# Reading the interface of a minibinder against a DUF2087 protein

The target is a DUF2087 domain-containing protein from Pseudomonadota, and the sequence shown may be one domain of it. Its site combines a strand near the N terminus with neighboring loops and helices.

Target sequence: MSRTTYPFYTSDISALARSLKQQWALEPAAPGHLQILNMLARAAGFSNFQHLRAAAEAPVPVSNTHSPLTKRLLRYFDEQGRLMRWPTKFSEQLPCIWPIWASFPAQLEMSEKAANEWIKSAEAIGDHVLLRRELVNYKLITRTPDCRIYQRLEQDIPEELLEFMAEIERRKVALED

Starting minibinder, 71 residues: GPRPVYTVNFRAKSPKEFIKKAKKRFEFAKKNGLKLRLPQGEFYLSEDDEENLLSFIKDLIELYEEIRRYN

The two are predicted to dock like this:
Amino acid sequence: MSRTTYPFYTSDISALARSLKQQWALEPAAPGHLQILNMLARAAGFSNFQHLRAAAEAPVPVSNTHSPLTKRLLRYFDEQGRLMRWPTKFSEQLPCIWPIWASFPAQLEMSEKAANEWIKSAEAIGDHVLLRRELVNYKLITRTPDCRIYQRLEQDIPEELLEFMAEIERRKVALED
Amino acid sequence: GPRPVYTVNFRAKSPKEFIKKAKKRFEFAKKNGLKLRLPQGEFYLSEDDEENLLSFIKDLIELYEEIRRYN
């Protein structure tokens, strides 16, 4: 039987580290393997490792754990978190472009060619020009009048989109392997 | 002075790879004069992953303290 693995997810790596640091300070001797697993589970918000394992063994279907808004928006995205079609409803266009915005490095000036590559990494429509225009239009990126310098504008993600954005980012993490 | 923030989400296949990827992002942030923010991440655990989990906890705590002091 091959070894069983399961995903360990954290919505806040800093909080994970702080919790582990606090728990580590309470362990006067080298902790055993079960204690280590329990420390990780508690740091992720579970009572113990068994509780975390039971939650992680469930499939993560979109329909079971997500809000109606998140479910609707995810229909536009593939398994790698790339936008695969442009919504026809205006109310869904801005929410769907936020993952494209997130793909940009923060606080870095770049050429139009570099901006296009960041957009292309996050979309499967094949129309980076449309998406670049919408990003500028919605004020999520800025550019100089001569279109030589682009930069991501740092904006607060709307609270109702946080669940959706977290799921997209979870899908995109695999692209760095 | 207030440095720009580099926000990174990532997924790793193991706790060891998670540390390696986080260190790589930290070096990029330092090279470019950026603060580093790691809001979320995912990696795979094996419940029979012996001493590697102990090493991971120690490495993560140490890395977080380095990042906090740098930021």

Every verdict on binding here, like every structure, is computed rather than measured. Each variant is made from the current lead, initially the starting design, and compared with it.

## The paired strands

How does N9→H + F43→Y + L45→W compare with the start?

Prediction: It is far less likely to bind, by the model, which cannot place it reliably. In the start, binder F43 and L45 pair their backbones with target F8 and Y6, while binder N9 hydrogen-bonds to target E169. Tryptophan may crowd the strand, but the three mutations cannot be separated here.

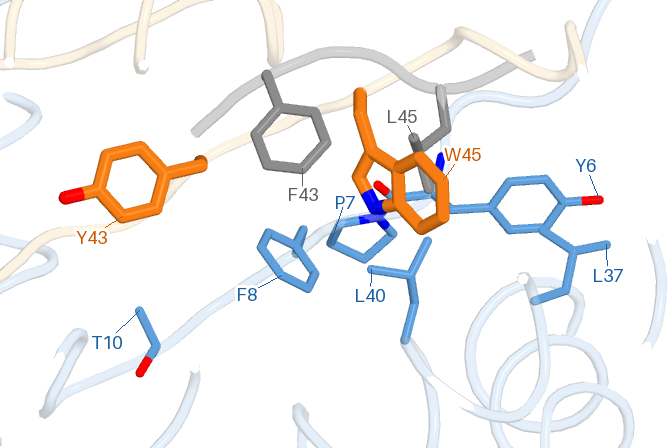
L45→W + F43→Y near target Y6, F8 and L40, with old side chains gray, new ones orange and target residues blue. Dashes in these pictures mark polar contacts in a single prediction; the text counts only contacts that most of the models share.

What does L45→N do alone?

Prediction: Binding becomes far less likely, again with no dependable modelled pose. The leucine lies against target F8 and L40, and a polar amide probably suits that oily surface poorly.

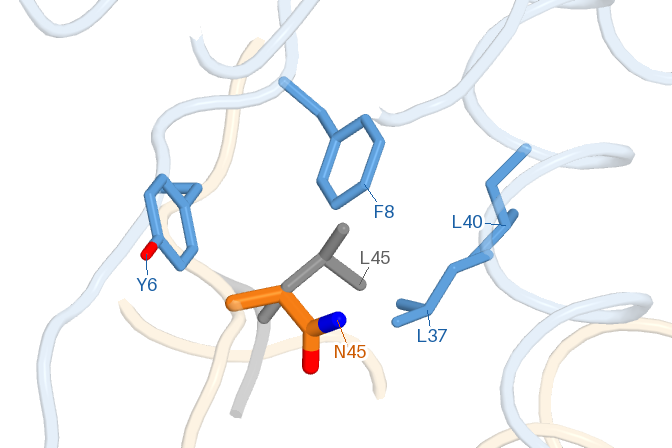
L45→N beside target Y6, F8, L37 and L40.

## The second helix and the loops

What follows from L53→N, in the binder's second helix?

Prediction: The model finds this variant far more likely to bind, and it becomes the current lead. Leucine touched target H33, I36 and L37, whereas asparagine rests against target L40. Binder E47 and D48 now reach target T4, with E47 pairing backbone to backbone, so the change may let the strand pairing extend.

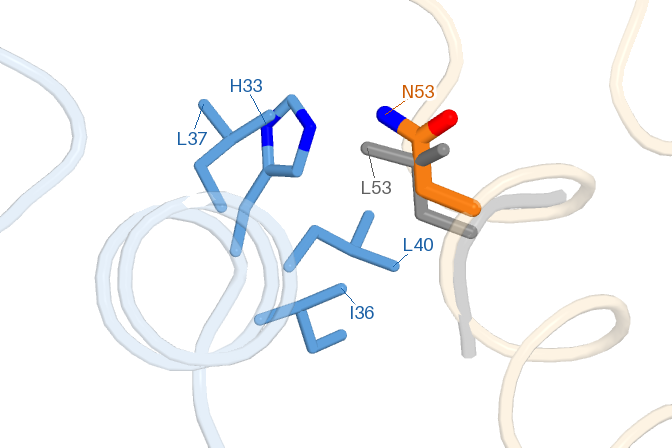
L53→N among target H33, I36, L37 and L40.

How does the loop mutation F10→L fare?

Prediction: It is more likely to bind, by the model, and joins the current lead. Phenylalanine had no lasting contact in the previous lead, while leucine meets target I13. Binder L38 also gains a backbone hydrogen bond to that residue, suggesting that the smaller side chain lets the loops settle.

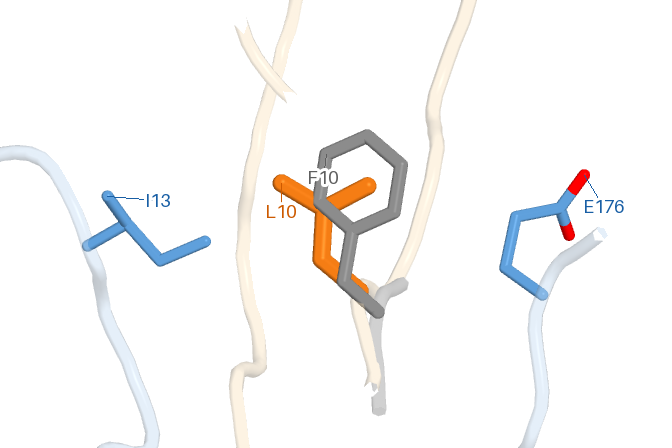
F10→L near target I13 and E176, with the old binder overlaid on the new pose.

What is the effect of Y44→A + K58→R + L60→R?

Prediction: Modelled binding is far less likely. Binder A44 loses the tyrosine's contact with target P7, while binder R58 still touches target W24. Binder L60 lay against target L16 and A17; arginine instead meets target A17 and L20 and hydrogen-bonds to the backbone of target I13. A charge in this nonpolar patch is one plausible cost.

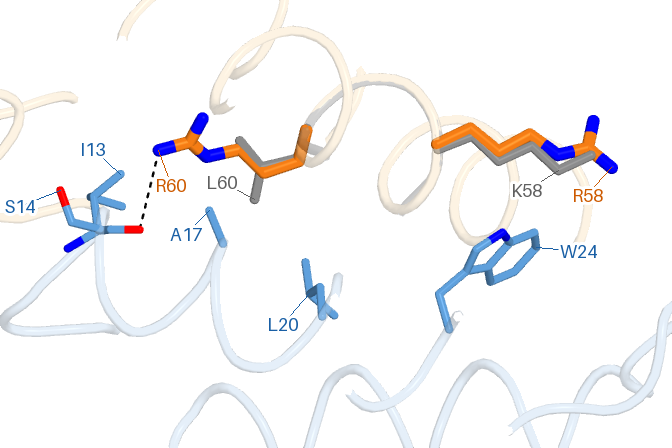
L60→R + K58→R near target I13, A17, L20 and W24, with the old binder overlaid on the new pose.

Where does Y64→H rank?

Prediction: It is about as likely to bind as the current lead, which stays. Histidine keeps the tyrosine's contacts with target S14 and A17 and adds target R18, so either ring seems to fit.

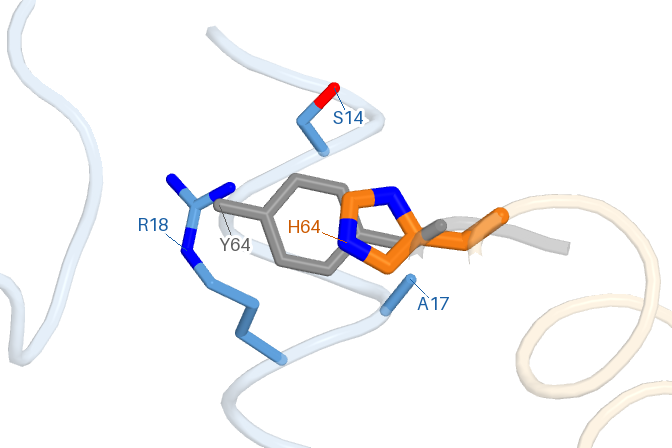
Y64→H beside target S14, A17 and R18.

What happens with N53→V?

Prediction: By the model, binding is far less likely. In the current lead, binder N53 hydrogen-bonds to target H33 and touches target L40. Valine instead meets target I36 and L37, as leucine did, and binder E47 loses its backbone bond to target T4. Both nonpolar residues trail asparagine, which suggests that its amide matters.

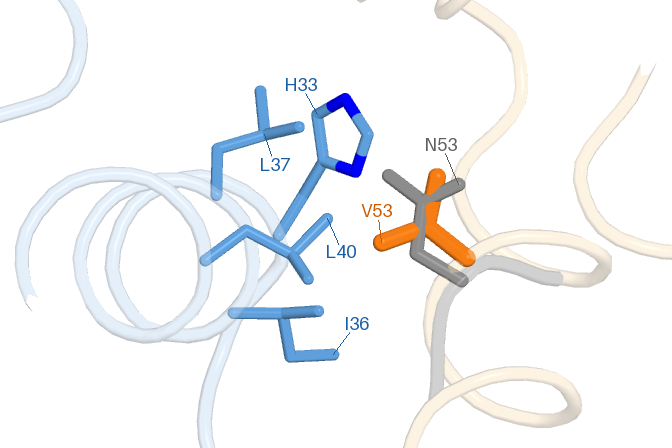
N53→V among target H33, I36, L37 and L40.

How does L38→G + E47→N + L60→V compare?

Prediction: This variant is less likely to bind, and its modelled pose shifts. Binder G38 loses the backbone bond to target I13, and binder N47 loses the salt bridge to target R53 and hydrogen bonds to target Y6 and H33. Binder V60 still touches target L16 and A17, making the loop mutations the likelier causes.

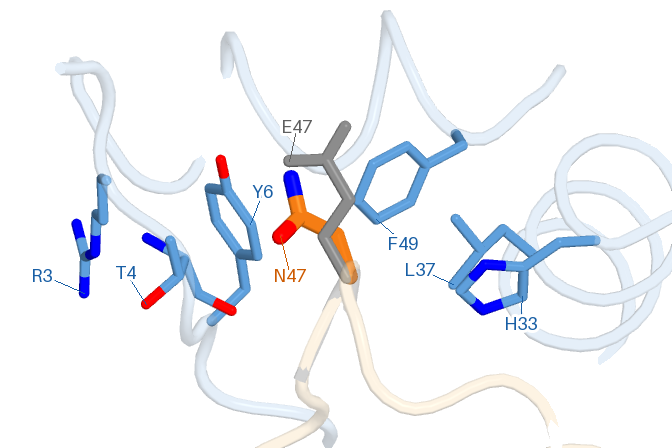
E47→N near target T4, Y6, H33 and F49, with the old binder overlaid on the new pose.

What does D49→S + I57→F + Y64→L do?

Prediction: The model rates it far less likely to bind. Binder S49 gains a hydrogen bond to target R3, but binder F57 loses the isoleucine's contact with target L40, and binder L64 trades target S14 for I13. The bulky ring at 57 may unseat the helix, though no variant isolates it.

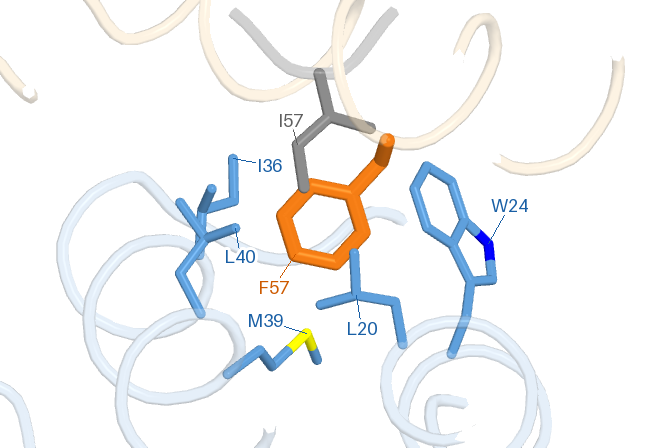
I57→F among target L20, W24, I36, M39 and L40.

## Across the strand and helix

How does N9→V + G41→P + L45→F fare?

Prediction: Binding is far less likely, by the model, and the pose moves. Binder position 9 has no stable contact before or after. Binder F45 reaches further across the target, adding L37 and L52, but binder P41 loses the glycine's backbone bond to target T10. Proline has no amide hydrogen and may disrupt the pairing, although the larger ring could also contribute.

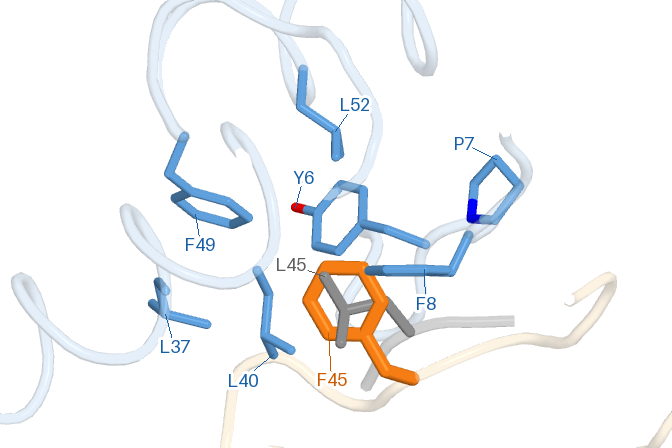
L45→F among target Y6, F8, L37, L40, F49 and L52.

What comes of D49→F?

Prediction: The variant is far less likely to bind in the model. Aspartate only grazes target H33 and phenylalanine finds no stable partner, so direct contacts explain little. Binder E47 loses hydrogen bonds to target T4 and Y6, suggesting a disturbed loop.

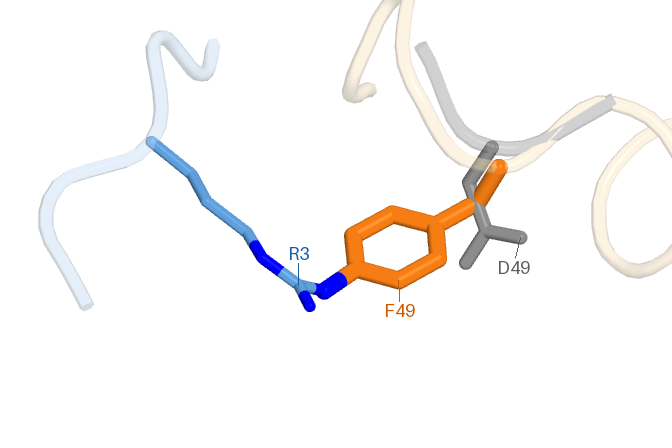
D49→F near target R3, with the old binder overlaid on the new pose.

Where does I61→M rank?

Prediction: The modelled likelihood of binding is about unchanged, and the mutation is not kept. Both side chains lie against target L20, K21 and W24, where flexible methionine apparently fills the same space.

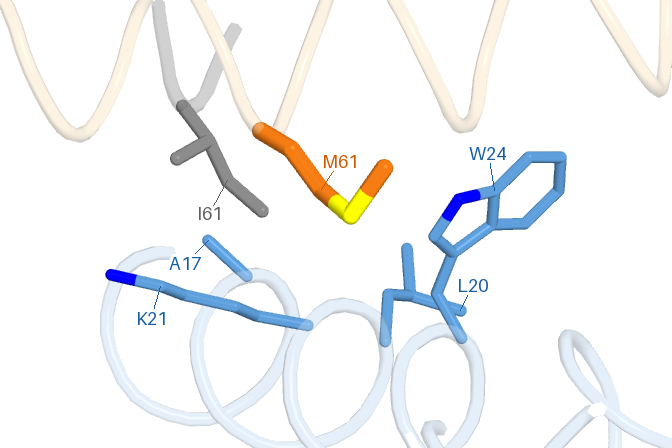
I61→M beside target A17, L20, K21 and W24.

What is the effect of L10→Q?

Prediction: Binding is about equally likely, by the model, so leucine stays. Glutamine gives up target I13 and only brushes target E176. The earlier gain at this position may therefore owe more to removing phenylalanine than to leucine's own contact.

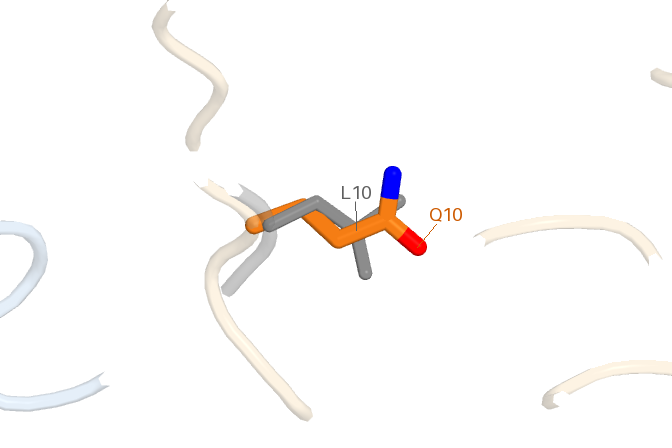
L10→Q, with the old binder overlaid on the new pose and no target residue close enough to draw.

How does F43→E + L45→E + E47→K compare?

Prediction: It is far less likely to bind, and the model gives no trustworthy pose. Two acids replace side chains that covered target F8, L40 and F49, while lysine reverses the charge that paired with target R53. Any of these could be costly.

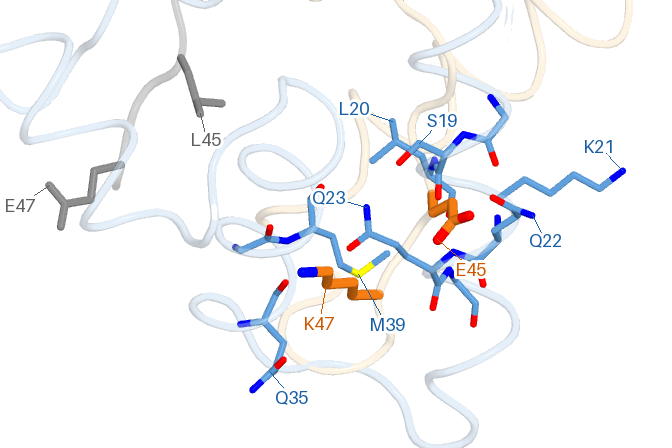
E47→K + L45→E, with the variant overlaid on the earlier pose and target residues including L20, K21, W24 and M39 drawn.

## The strand and its surroundings

What happens with Q40→I + N52→E + Y64→H?

Prediction: The model makes this variant more likely to bind, and all three mutations enter the current lead. Binder I40 keeps the glutamine's contact with target S11 and adds target Y9, while binder H64 adds target R18. Binder position 52 has no stable contact either way. Isoleucine against the tyrosine ring is a plausible source of the gain, since Y64→H alone was neutral, but it is not isolated.

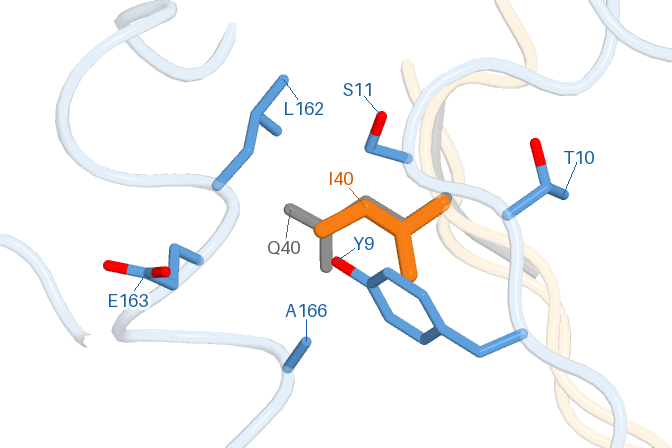
Q40→I near target Y9, T10 and S11, with the old binder overlaid on the new pose.

What does L38→K do?

Prediction: It leaves the design less likely to bind, by the model. Lysine touches target D12 but loses the leucine's packing and backbone bond with target I13. A new salt bridge between binder E52 and target R3 apparently does not compensate.

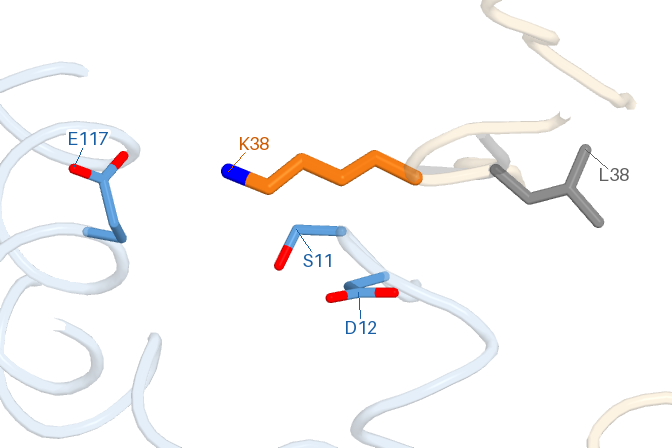
L38→K near target S11, D12 and E117, with the old binder overlaid on the new pose.

How does Y44→W fare?

Prediction: Modelled binding is about as likely as before, so tyrosine stays. Tryptophan keeps target P7 and spreads onto target T5 and Y6, but the wider contact brings no evident benefit.

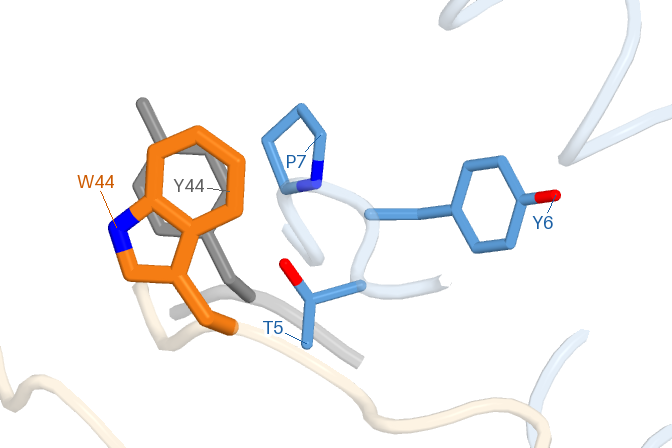
Y44→W beside target T5, Y6 and P7.

What does F43→Y do alone?

Prediction: The variant is about as likely to bind as the current lead and is not adopted. Both rings lie against target F8 with the backbone pairing intact. This suggests that the first variant's drop came from its other mutations, although the background differs.

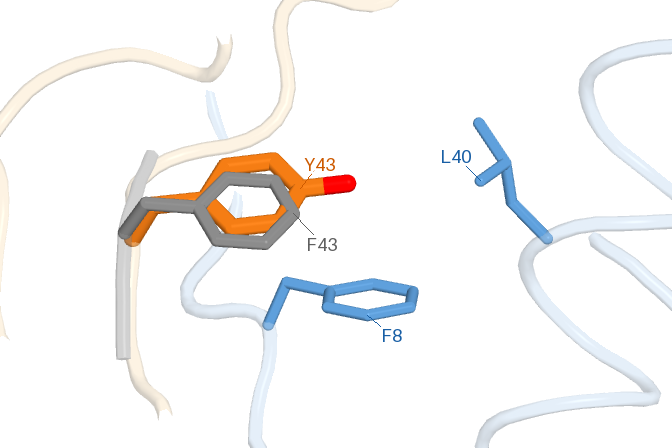
F43→Y beside target F8 and L40.

## The whole interface

The best design overall carries F10→L + Q40→I + N52→E + L53→N + Y64→H. By the model, it is far more likely to bind than the start, and its interface is predicted with confidence.

Final sequence: GPRPVYTVNLRAKSPKEFIKKAKKRFEFAKKNGLKLRLPIGEFYLSEDDEEENLSFIKDLIELHEEIRRYN

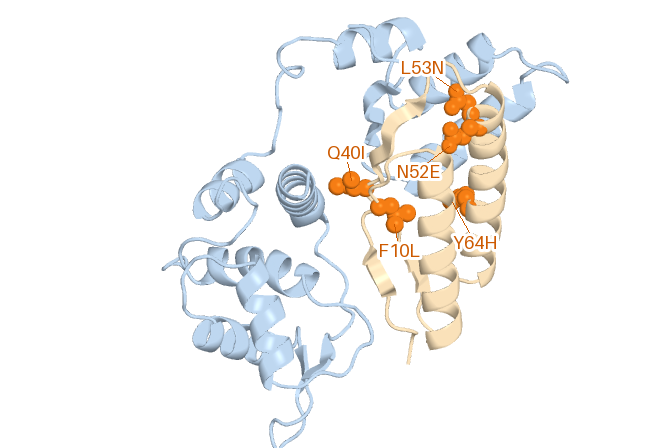
The final complex, with the target pale blue, the binder pale orange and side chains that differ from the start as orange spheres.

The predictions favor a binder strand that pairs through G41, F43 and L45 with target T10, F8 and Y6. Leucine suits binder position 45, and aromatic rings suit 43 and 44. At one end, binder L38 covers target I13, perhaps helped by binder I40 against target Y9. At the other, binder E47 links to target T4, Y6, H33 and R53.

On the binder's helix, they favor asparagine at 53 beside target H33 and accept tyrosine or histidine at 64. The best design keeps aliphatic side chains at 54, 57, 60 and 61 against target L16, L20, W24, I36 and L40.

Single mutations in the binder argue against asparagine at 45, leucine or valine at 53, lysine at 38 and phenylalanine at 10 or 49. Combined mutations warn, less certainly, against proline in the strand, charges at 43, 45 or 60, bulky rings at 45 or 57, and loss of the acid at 47.